# Side-chain changes in a minibinder for a response regulator receiver domain

The target is a response regulator receiver domain-containing protein from Bacteroidota.

Target sequence: MEQCILIYEDDRDLLELCKIILTGPGRTIKTFNRCENIISDVERFHPDLILMDLWIPEIGGKKAIELVKEDKSNDHIAVILFSANAEIEQISDDIGANDFLKKPFDLMNFKKTVEKHLCN

Starting binder sequence: GEYLLVIYVLVRYKNGKWVAKRSAPLVERKDTGFFIPADAFDFDAEFDSEEELEKVAVEKAREAVKKSPYIKKVVPPEDIVVDKIEFIERPN

Modelled complex:
């Protein structure tokens, strides 16, 4: 079964690391350093999971995910937020994200969290 | 605490050779697992052995770490010990 992951992060080093770590059989990973076109990205790639940095320019990760969730056909997409923001748990709850990762996070927890939400 | 160099390498074993494409190095704090990525780099090369691939990967990763202004703020690059090189097999 093919899995598609979209990763939104403006730190290029972190973005490349995330892409490499999540690479595996039956996975397509698409990476973006901006989120303004997220609706088009979702329509084009039909992702199973979105990993979203809350502080990504310009509109921010929270707004980007809110736009995705306005269409109920996207409710099946797992959403994981990551941020150093102390309020990330509350923001995650507010927008209905499936999980969150508070920066700084360890690499094993990152992999485990993503793979938990791909396990179906 | 102690700081470790961890290197992830996208590889494929093809026609009797190790084909490396790209690597993502990072510095990890041993006691917490928190990490600072360094610049990813391309290989675009084939190797006859895993050992030669590893040697080149370590050399390039150390250069990426030396160039990182963020890692220099935390620990002197000479104090970072190579922990592991993780090969990730690229599909197709």
């Amino acid at each position: 079964m093919e899995q598609c992951i979209l990763i939104y992060e403006d730190d290029r080093d972190l973005l490349e690391l995330c892409k490499i770590i999540l690479t595996g059989p039956g996975r397509t990973i698409k990476t973006f350093n901006r989120c303004e076109n997220i609706i088009s990205d979702v329509e084009r790639f039909h992702p199973d999971l979105i990993l979203m940095d809350l502080w990504i320019p310009e509109i921010g990760g929270k707004k980007a995910i809110e736009l995705v969730k306005e269409d109920k056909s996207n409710d099946h997409i797992a959403v994981i937020l990551f941020s150093a923001n102390a309020e990330i748990e509350q923001i995650s709850d507010d927008i209905g994200a499936n999980d969150f990762l508070k920066k700084p996070f360890d690499l094993m927890n990152f992999k485990k969290t993503v793979e938990k939400h791909l396990c179906n | 605490g102690e700081y470790l160099l961890v290197i992830y390498v996208l590889v494929r074993y093809k026609n009797g050779k190790w084909v490396a494409k790209r690597s993502a190095p990072l510095v990890e704090r041993k006691d917490t697992g928190f990490f600072i990525p360094a610049d990813a780099f391309d290989f675009d090369a084939e190797f006859d052995s895993e050992e030669e691939l590893e040697k080149v990967a370590v050399e390039k990763a150390r250069e990426a770490v030396k160039k990182s202004p963020y890692i220099k703020k935390v620990v002197p690059p000479e104090d970072i010990v190579v922990d592991k090189i993780e090969f990730i097999e690229r599909p197709n």

Every binding outcome here is computed from a predicted structure, and nothing is measured.

## The binder's sheet and an adjoining loop

What does p.Ile88Leu do on binder strand 5, where the isoleucine rests against target Ile20 and Thr23?

Result: Predicted affinity falls, and the starting design remains the incumbent, the best design so far. The model cannot place this variant reliably. Both residues are hydrophobic and equal in size, so the position of the branch probably matters.

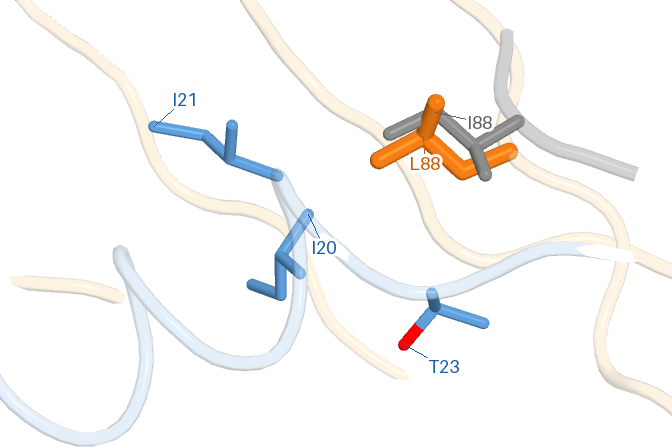
The change p.Ile88Leu, with the old side chain in gray, the new one in orange and target Ile20, Ile21 and Thr23 in blue. Throughout, dashed lines are the polar contacts of just the one model drawn; the text counts only contacts that most of the models share.

Binder Leu10, on strand 1, also touches target Ile20 and Thr23. How does p.Leu10Asp fare?

Result: The variant underperforms in silico, and its position on the target is uncertain. A carboxylate is likely costly to bury against this largely nonpolar patch.

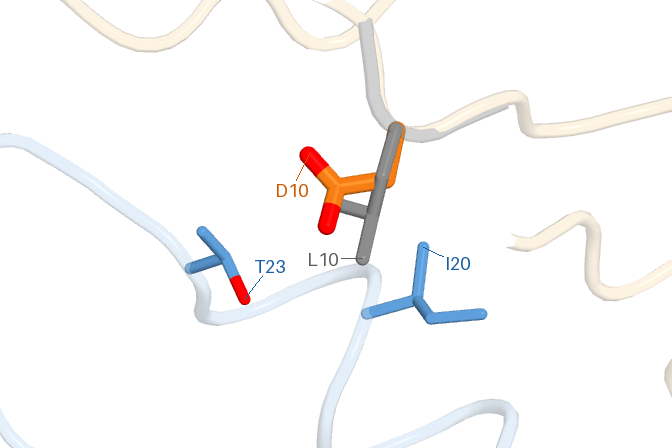
The change p.Leu10Asp, overlaid on the earlier design's pose beside target Ile20 and Thr23.

What follows from p.Ala24Ile/p.Phe35Ile? Binder Ala24, on strand 2, meets target Leu17, while Phe35, on strand 3, lies against target Leu14, Leu17, Phe105, Asp106 and Leu107.

Result: The pair is predicted to be deleterious, and no dependable complex emerges. Crowding at position 24, loss of the ring at 35, or both could be responsible.

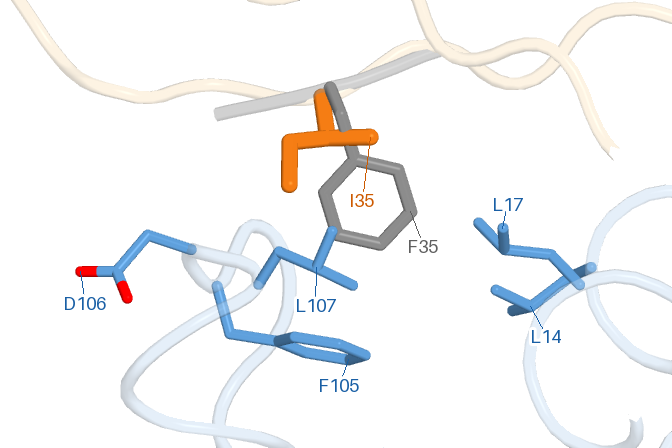
The change p.Phe35Ile, overlaid on the earlier design's pose with target Leu14, Leu17, Phe105, Asp106 and Leu107.

What if p.Leu10Arg puts a positive charge where the binder's leucine meets target Ile20 and Thr23?

Result: This variant is less likely to bind, by the model, and its contacts cannot be trusted. Since either charge does worse than leucine, the site appears to prefer a nonpolar side chain.

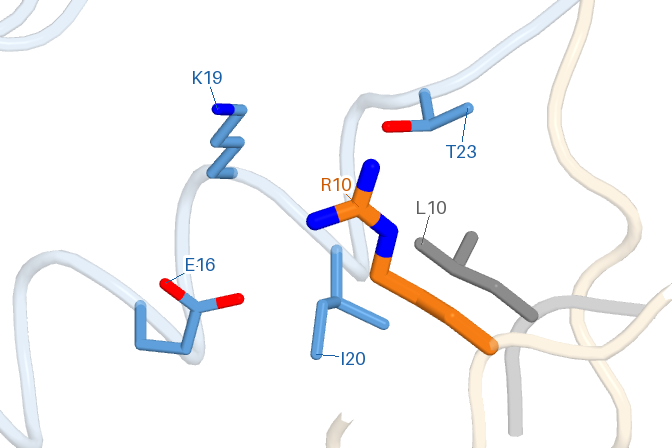
The change p.Leu10Arg near target Glu16, Lys19, Ile20 and Thr23.

Binder Ala38 sits in a loop and only grazes target Asp13. What is the effect of p.Ala38Tyr?

Result: Predicted affinity drops, so the starting design is still the incumbent. The model leaves the docking unresolved, and a lack of room for the ring is only a guess at the cause.

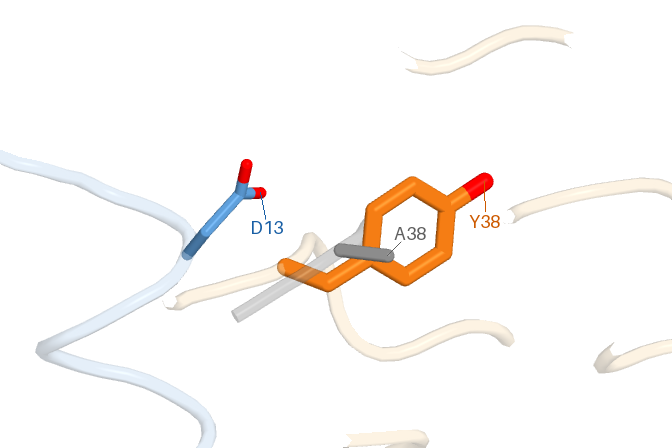
The change p.Ala38Tyr, overlaid on the earlier design's pose next to target Asp13.

## Around the target's Asp11 to Leu17

How does p.Tyr70Arg fare on binder helix 2, where the tyrosine has no consistent contact with the target?

Result: Predicted affinity rises sharply, and the variant becomes the incumbent. Arg70 forms salt bridges with target Asp11 and Asp13. Its long side chain and positively charged guanidinium group seem well suited to reaching these neighboring carboxylates.

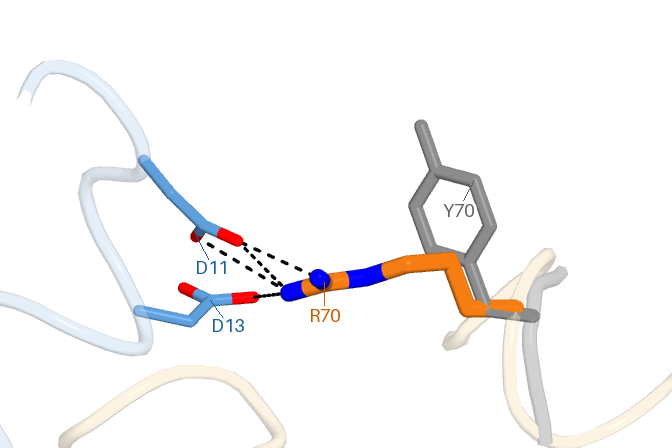
The change p.Tyr70Arg with target Asp11 and Asp13.

What does p.Phe34Leu/p.Ala40Asn do? In the incumbent, Phe34 on strand 3 covers target Pro104 and Phe105, and loop residue Ala40 touches target Glu16.

Result: The variant underperforms badly in silico and has no reliable placement. Leucine may cover less surface than the ring, and asparagine may crowd the loop, but their effects cannot be separated.

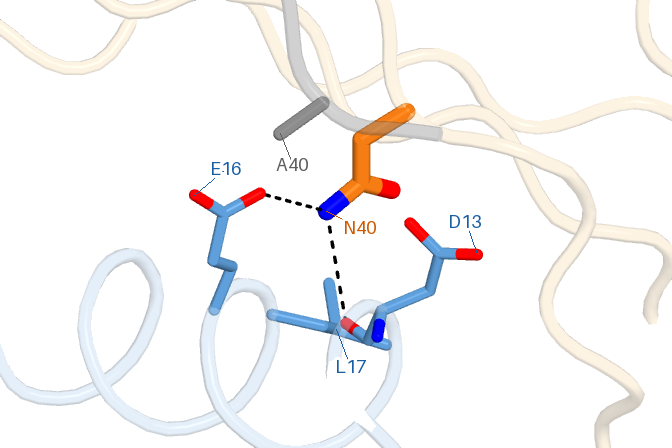
The change p.Ala40Asn near target Asp13, Glu16 and Leu17.

What happens with p.Phe35Ile alone? The binder's ring spans from target Leu14 and Leu17 to Phe105, Asp106 and Leu107.

Result: The change is predicted to be deleterious. Of those partners, Ile35 keeps only Leu107. Hydrophobicity alone seems insufficient here, as a short, branched side chain lacks the reach of a phenyl ring.

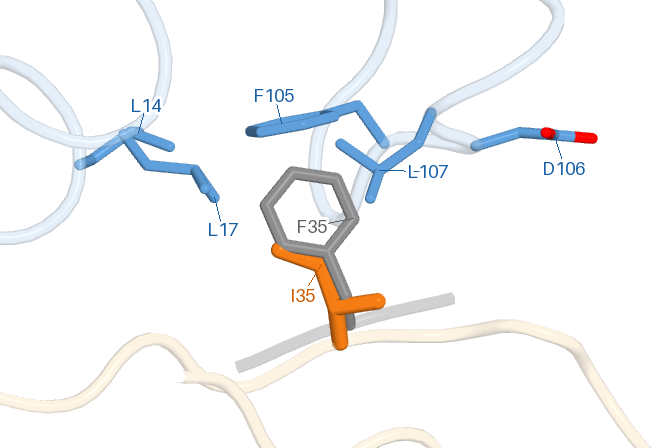
The change p.Phe35Ile among target Leu14, Leu17, Phe105, Asp106 and Leu107.

Binder Asp39, in the loop after strand 3, lies near target Asp13. How does p.Asp39Ser compare?

Result: It outperforms the incumbent in silico and is carried forward with Arg70. Ser39 makes a hydrogen bond to target Asp13. The gain probably comes from replacing repulsion between negative charges with a small, neutral hydrogen-bond donor.

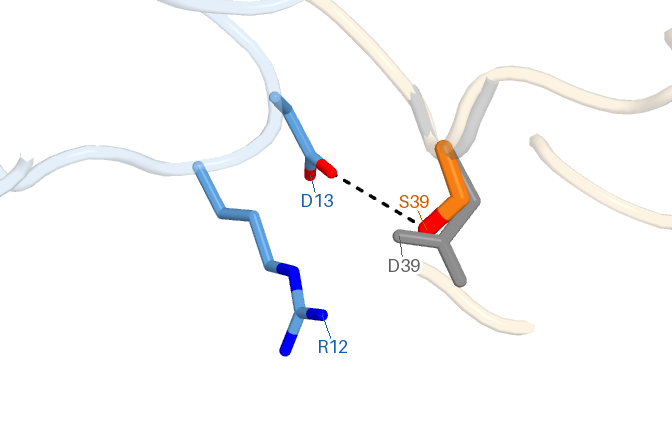
The change p.Asp39Ser beside target Arg12 and Asp13.

## The hydrophobic center and its rim

What comes of p.Leu26Tyr/p.Phe35Tyr? Binder Leu26, on strand 2, touches target Leu17, and Phe35 contacts target Leu14, Leu17 and Phe105 through Leu107.

Result: Binding becomes less likely, by the model. Tyr26 keeps target Leu17 and adds Leu107, while Tyr35 touches only target Pro104 and Leu107. Binder Pro37 gains target Leu17, and binder Tyr8 loses target Leu107. The added bulk and hydroxyls may rearrange this nonpolar cluster, though neither change can be blamed alone.

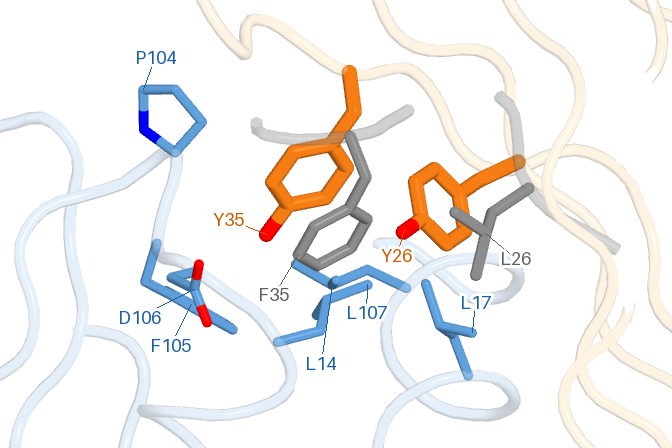
The changes p.Leu26Tyr/p.Phe35Tyr with target Leu14, Leu17, Pro104, Phe105, Asp106 and Leu107.

What comes of p.Leu26Ile/p.Arg90Gln? Binder Leu26 leans on target Leu17, whereas loop residue Arg90 has no lasting partner on the target.

Result: The pair is predicted to be beneficial and joins Arg70 and Ser39 in the new incumbent. Ile26 still meets target Leu17, Gln90 finds no regular partner, and binder Pro91 picks up target Gly24. Isoleucine's preference for strands might help, but the contacts do not clearly explain the gain or assign it to either change.

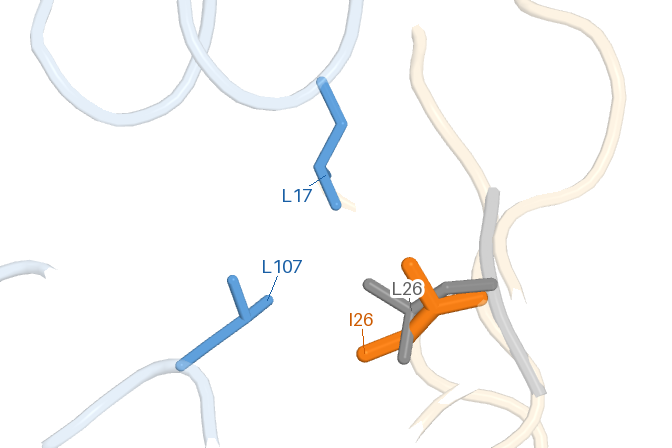
The change p.Leu26Ile beside target Leu17 and Leu107.

How does p.Phe35Ile/p.Arg70Tyr fare? Binder Phe35 sits among target Leu14, Leu17 and Phe105 through Leu107, and Arg70 pairs with target Asp11 and Asp13.

Result: Predicted affinity falls. Ile35 touches target Leu107 and forms a hydrogen bond between its backbone and that of target Phe105. Tyr70 no longer engages the target, and binder Tyr8 loses target Leu17. Both changes probably contribute, given the earlier single changes at these positions.

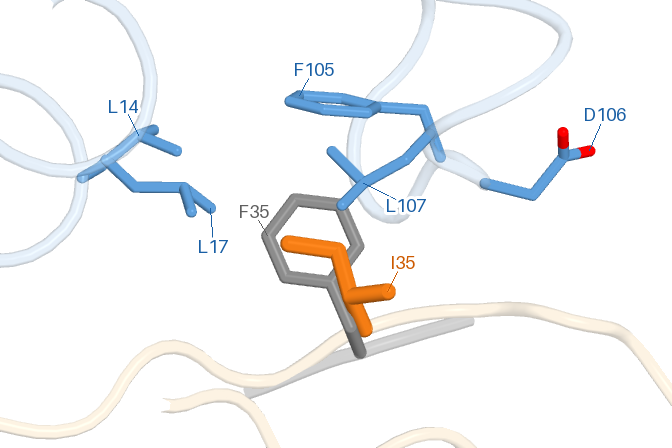
The change p.Phe35Ile with target Leu14, Leu17, Phe105, Asp106 and Leu107.

Binder Ser23, on strand 2, just brushes target Ile20, and Ala40 rests on target Glu16. What does p.Ser23Leu/p.Ala40Ile do?

Result: The variant is far less likely to bind, by the model. Leu23 makes no persistent contact, while Ile40 touches target Asp13, Glu16 and Leu17 and has a backbone hydrogen bond to Asp13. However, binder Tyr8 and Ala24 lose target Leu17, and binder Pro37 loses target Leu14. A bulkier residue at 40 may prop the surfaces apart, although a role for Leu23 cannot be excluded.

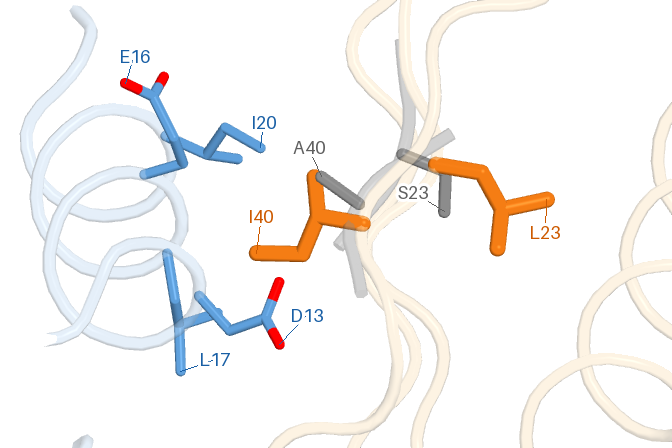
The changes p.Ser23Leu/p.Ala40Ile near target Asp13, Glu16, Leu17 and Ile20.

## Along the binder's strand 3

What happens when p.Phe34Trp enlarges the binder ring that lies on target Pro104 and Phe105?

Result: The change is predicted to be about neutral, and the incumbent keeps Phe34. Trp34 touches the same target residues, which suggests that there is room for a larger aromatic group but little to gain from it.

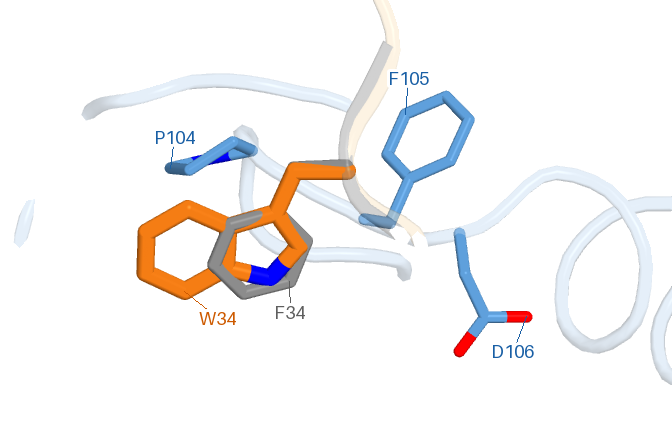
The change p.Phe34Trp beside target Pro104, Phe105 and Asp106.

Binder Pro37 sits against target Asp13 and Leu14. What is the effect of p.Pro37Tyr?

Result: Predicted affinity falls steeply. Tyr37 retains those partners and also touches and hydrogen-bonds to target Asp11. Binder Arg22 gains packing against target Glu16, and binder Ala40 a backbone hydrogen bond to target Asp13, while binder Tyr8 loses target Leu17. The contacts alone do not explain so large a fall. Proline's compact, rigid ring may be needed to shape the adjoining loop.

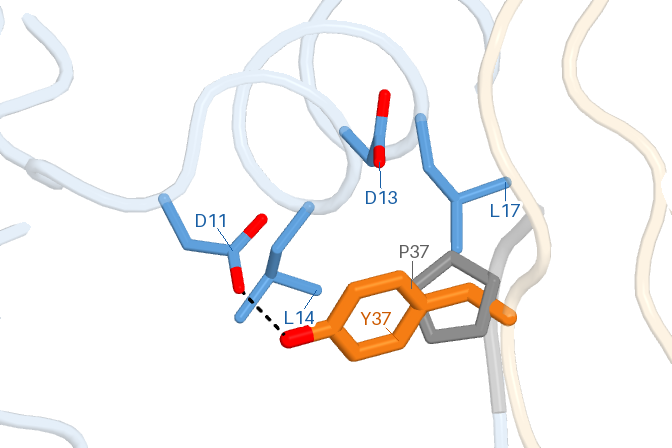
The change p.Pro37Tyr with target Asp11, Asp13, Leu14 and Leu17.

How does p.Phe35Leu/p.Arg70Lys compare? Binder Phe35 reaches target Leu14, Leu17 and Phe105 through Leu107, and Arg70 bridges target Asp11 and Asp13.

Result: The pair is predicted to be strongly deleterious. Lys70 preserves the salt bridges, but Leu35 holds only target Leu107, and binder Phe34 loses target Phe105. Loss of the ring is a plausible cause, though lysine could also be a poorer partner than arginine, and neither change is tested alone.

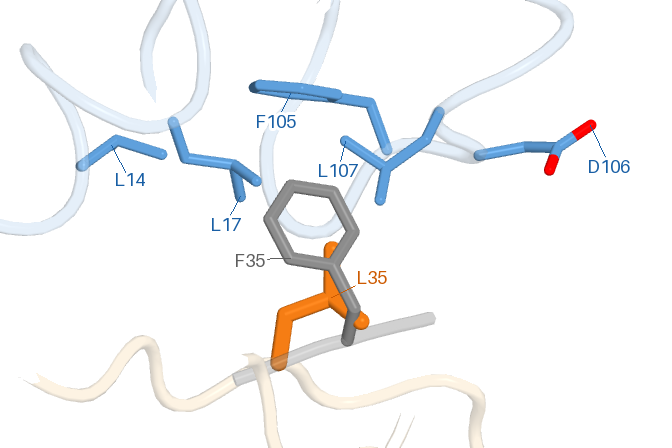
The change p.Phe35Leu among target Leu14, Leu17, Phe105, Asp106 and Leu107.

## The whole interface

The best design overall carries p.Leu26Ile/p.Asp39Ser/p.Tyr70Arg/p.Arg90Gln. It far outperforms the starting design in silico, and its interface is predicted with confidence.

Final binder sequence: GEYLLVIYVLVRYKNGKWVAKRSAPIVERKDTGFFIPASAFDFDAEFDSEEELEKVAVEKAREAVKKSPRIKKVVPPEDIVVDKIEFIEQPN

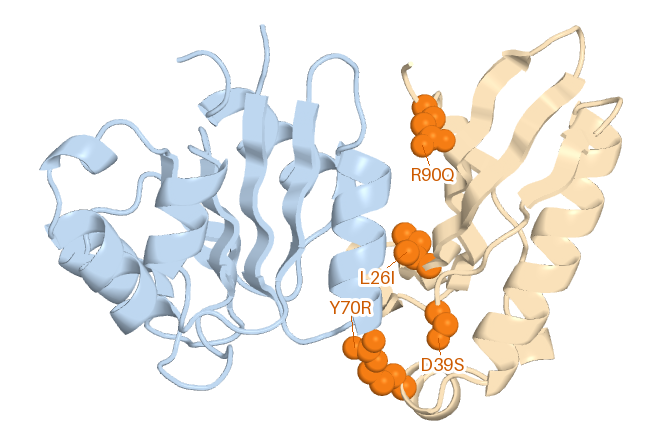
The final complex, with the target in pale blue, the binder in pale orange and the side chains that differ from the start as orange spheres.

The predictions favor a binder that covers the target's nonpolar surface closely. At the center, they favor phenylalanine at binder position 35, spanning from target Leu14 and Leu17 to Phe105 through Leu107. Every variant with isoleucine, leucine or tyrosine there underperforms in silico, though only isoleucine is tested alone. Binder Tyr8, Ala24 and Ile26 gather around target Leu17, and position 34 accepts phenylalanine or tryptophan over target Pro104 and Phe105. Toward target Ile20, Ile21 and Thr23, the model prefers binder Leu10 to either charge and Ile88 to leucine.

Along the target's acidic edge, the predictions favor positive charges and hydrogen-bond donors: binder Arg70 for target Asp11 and Asp13, Ser39 for target Asp13, and the unvaried Arg22 for target Glu16. They argue against a negative charge at binder position 39 and against bulky replacements for Pro37, Ala38 and probably Ala40. In that part of the binder, a larger side chain can add contacts while predicted affinity falls.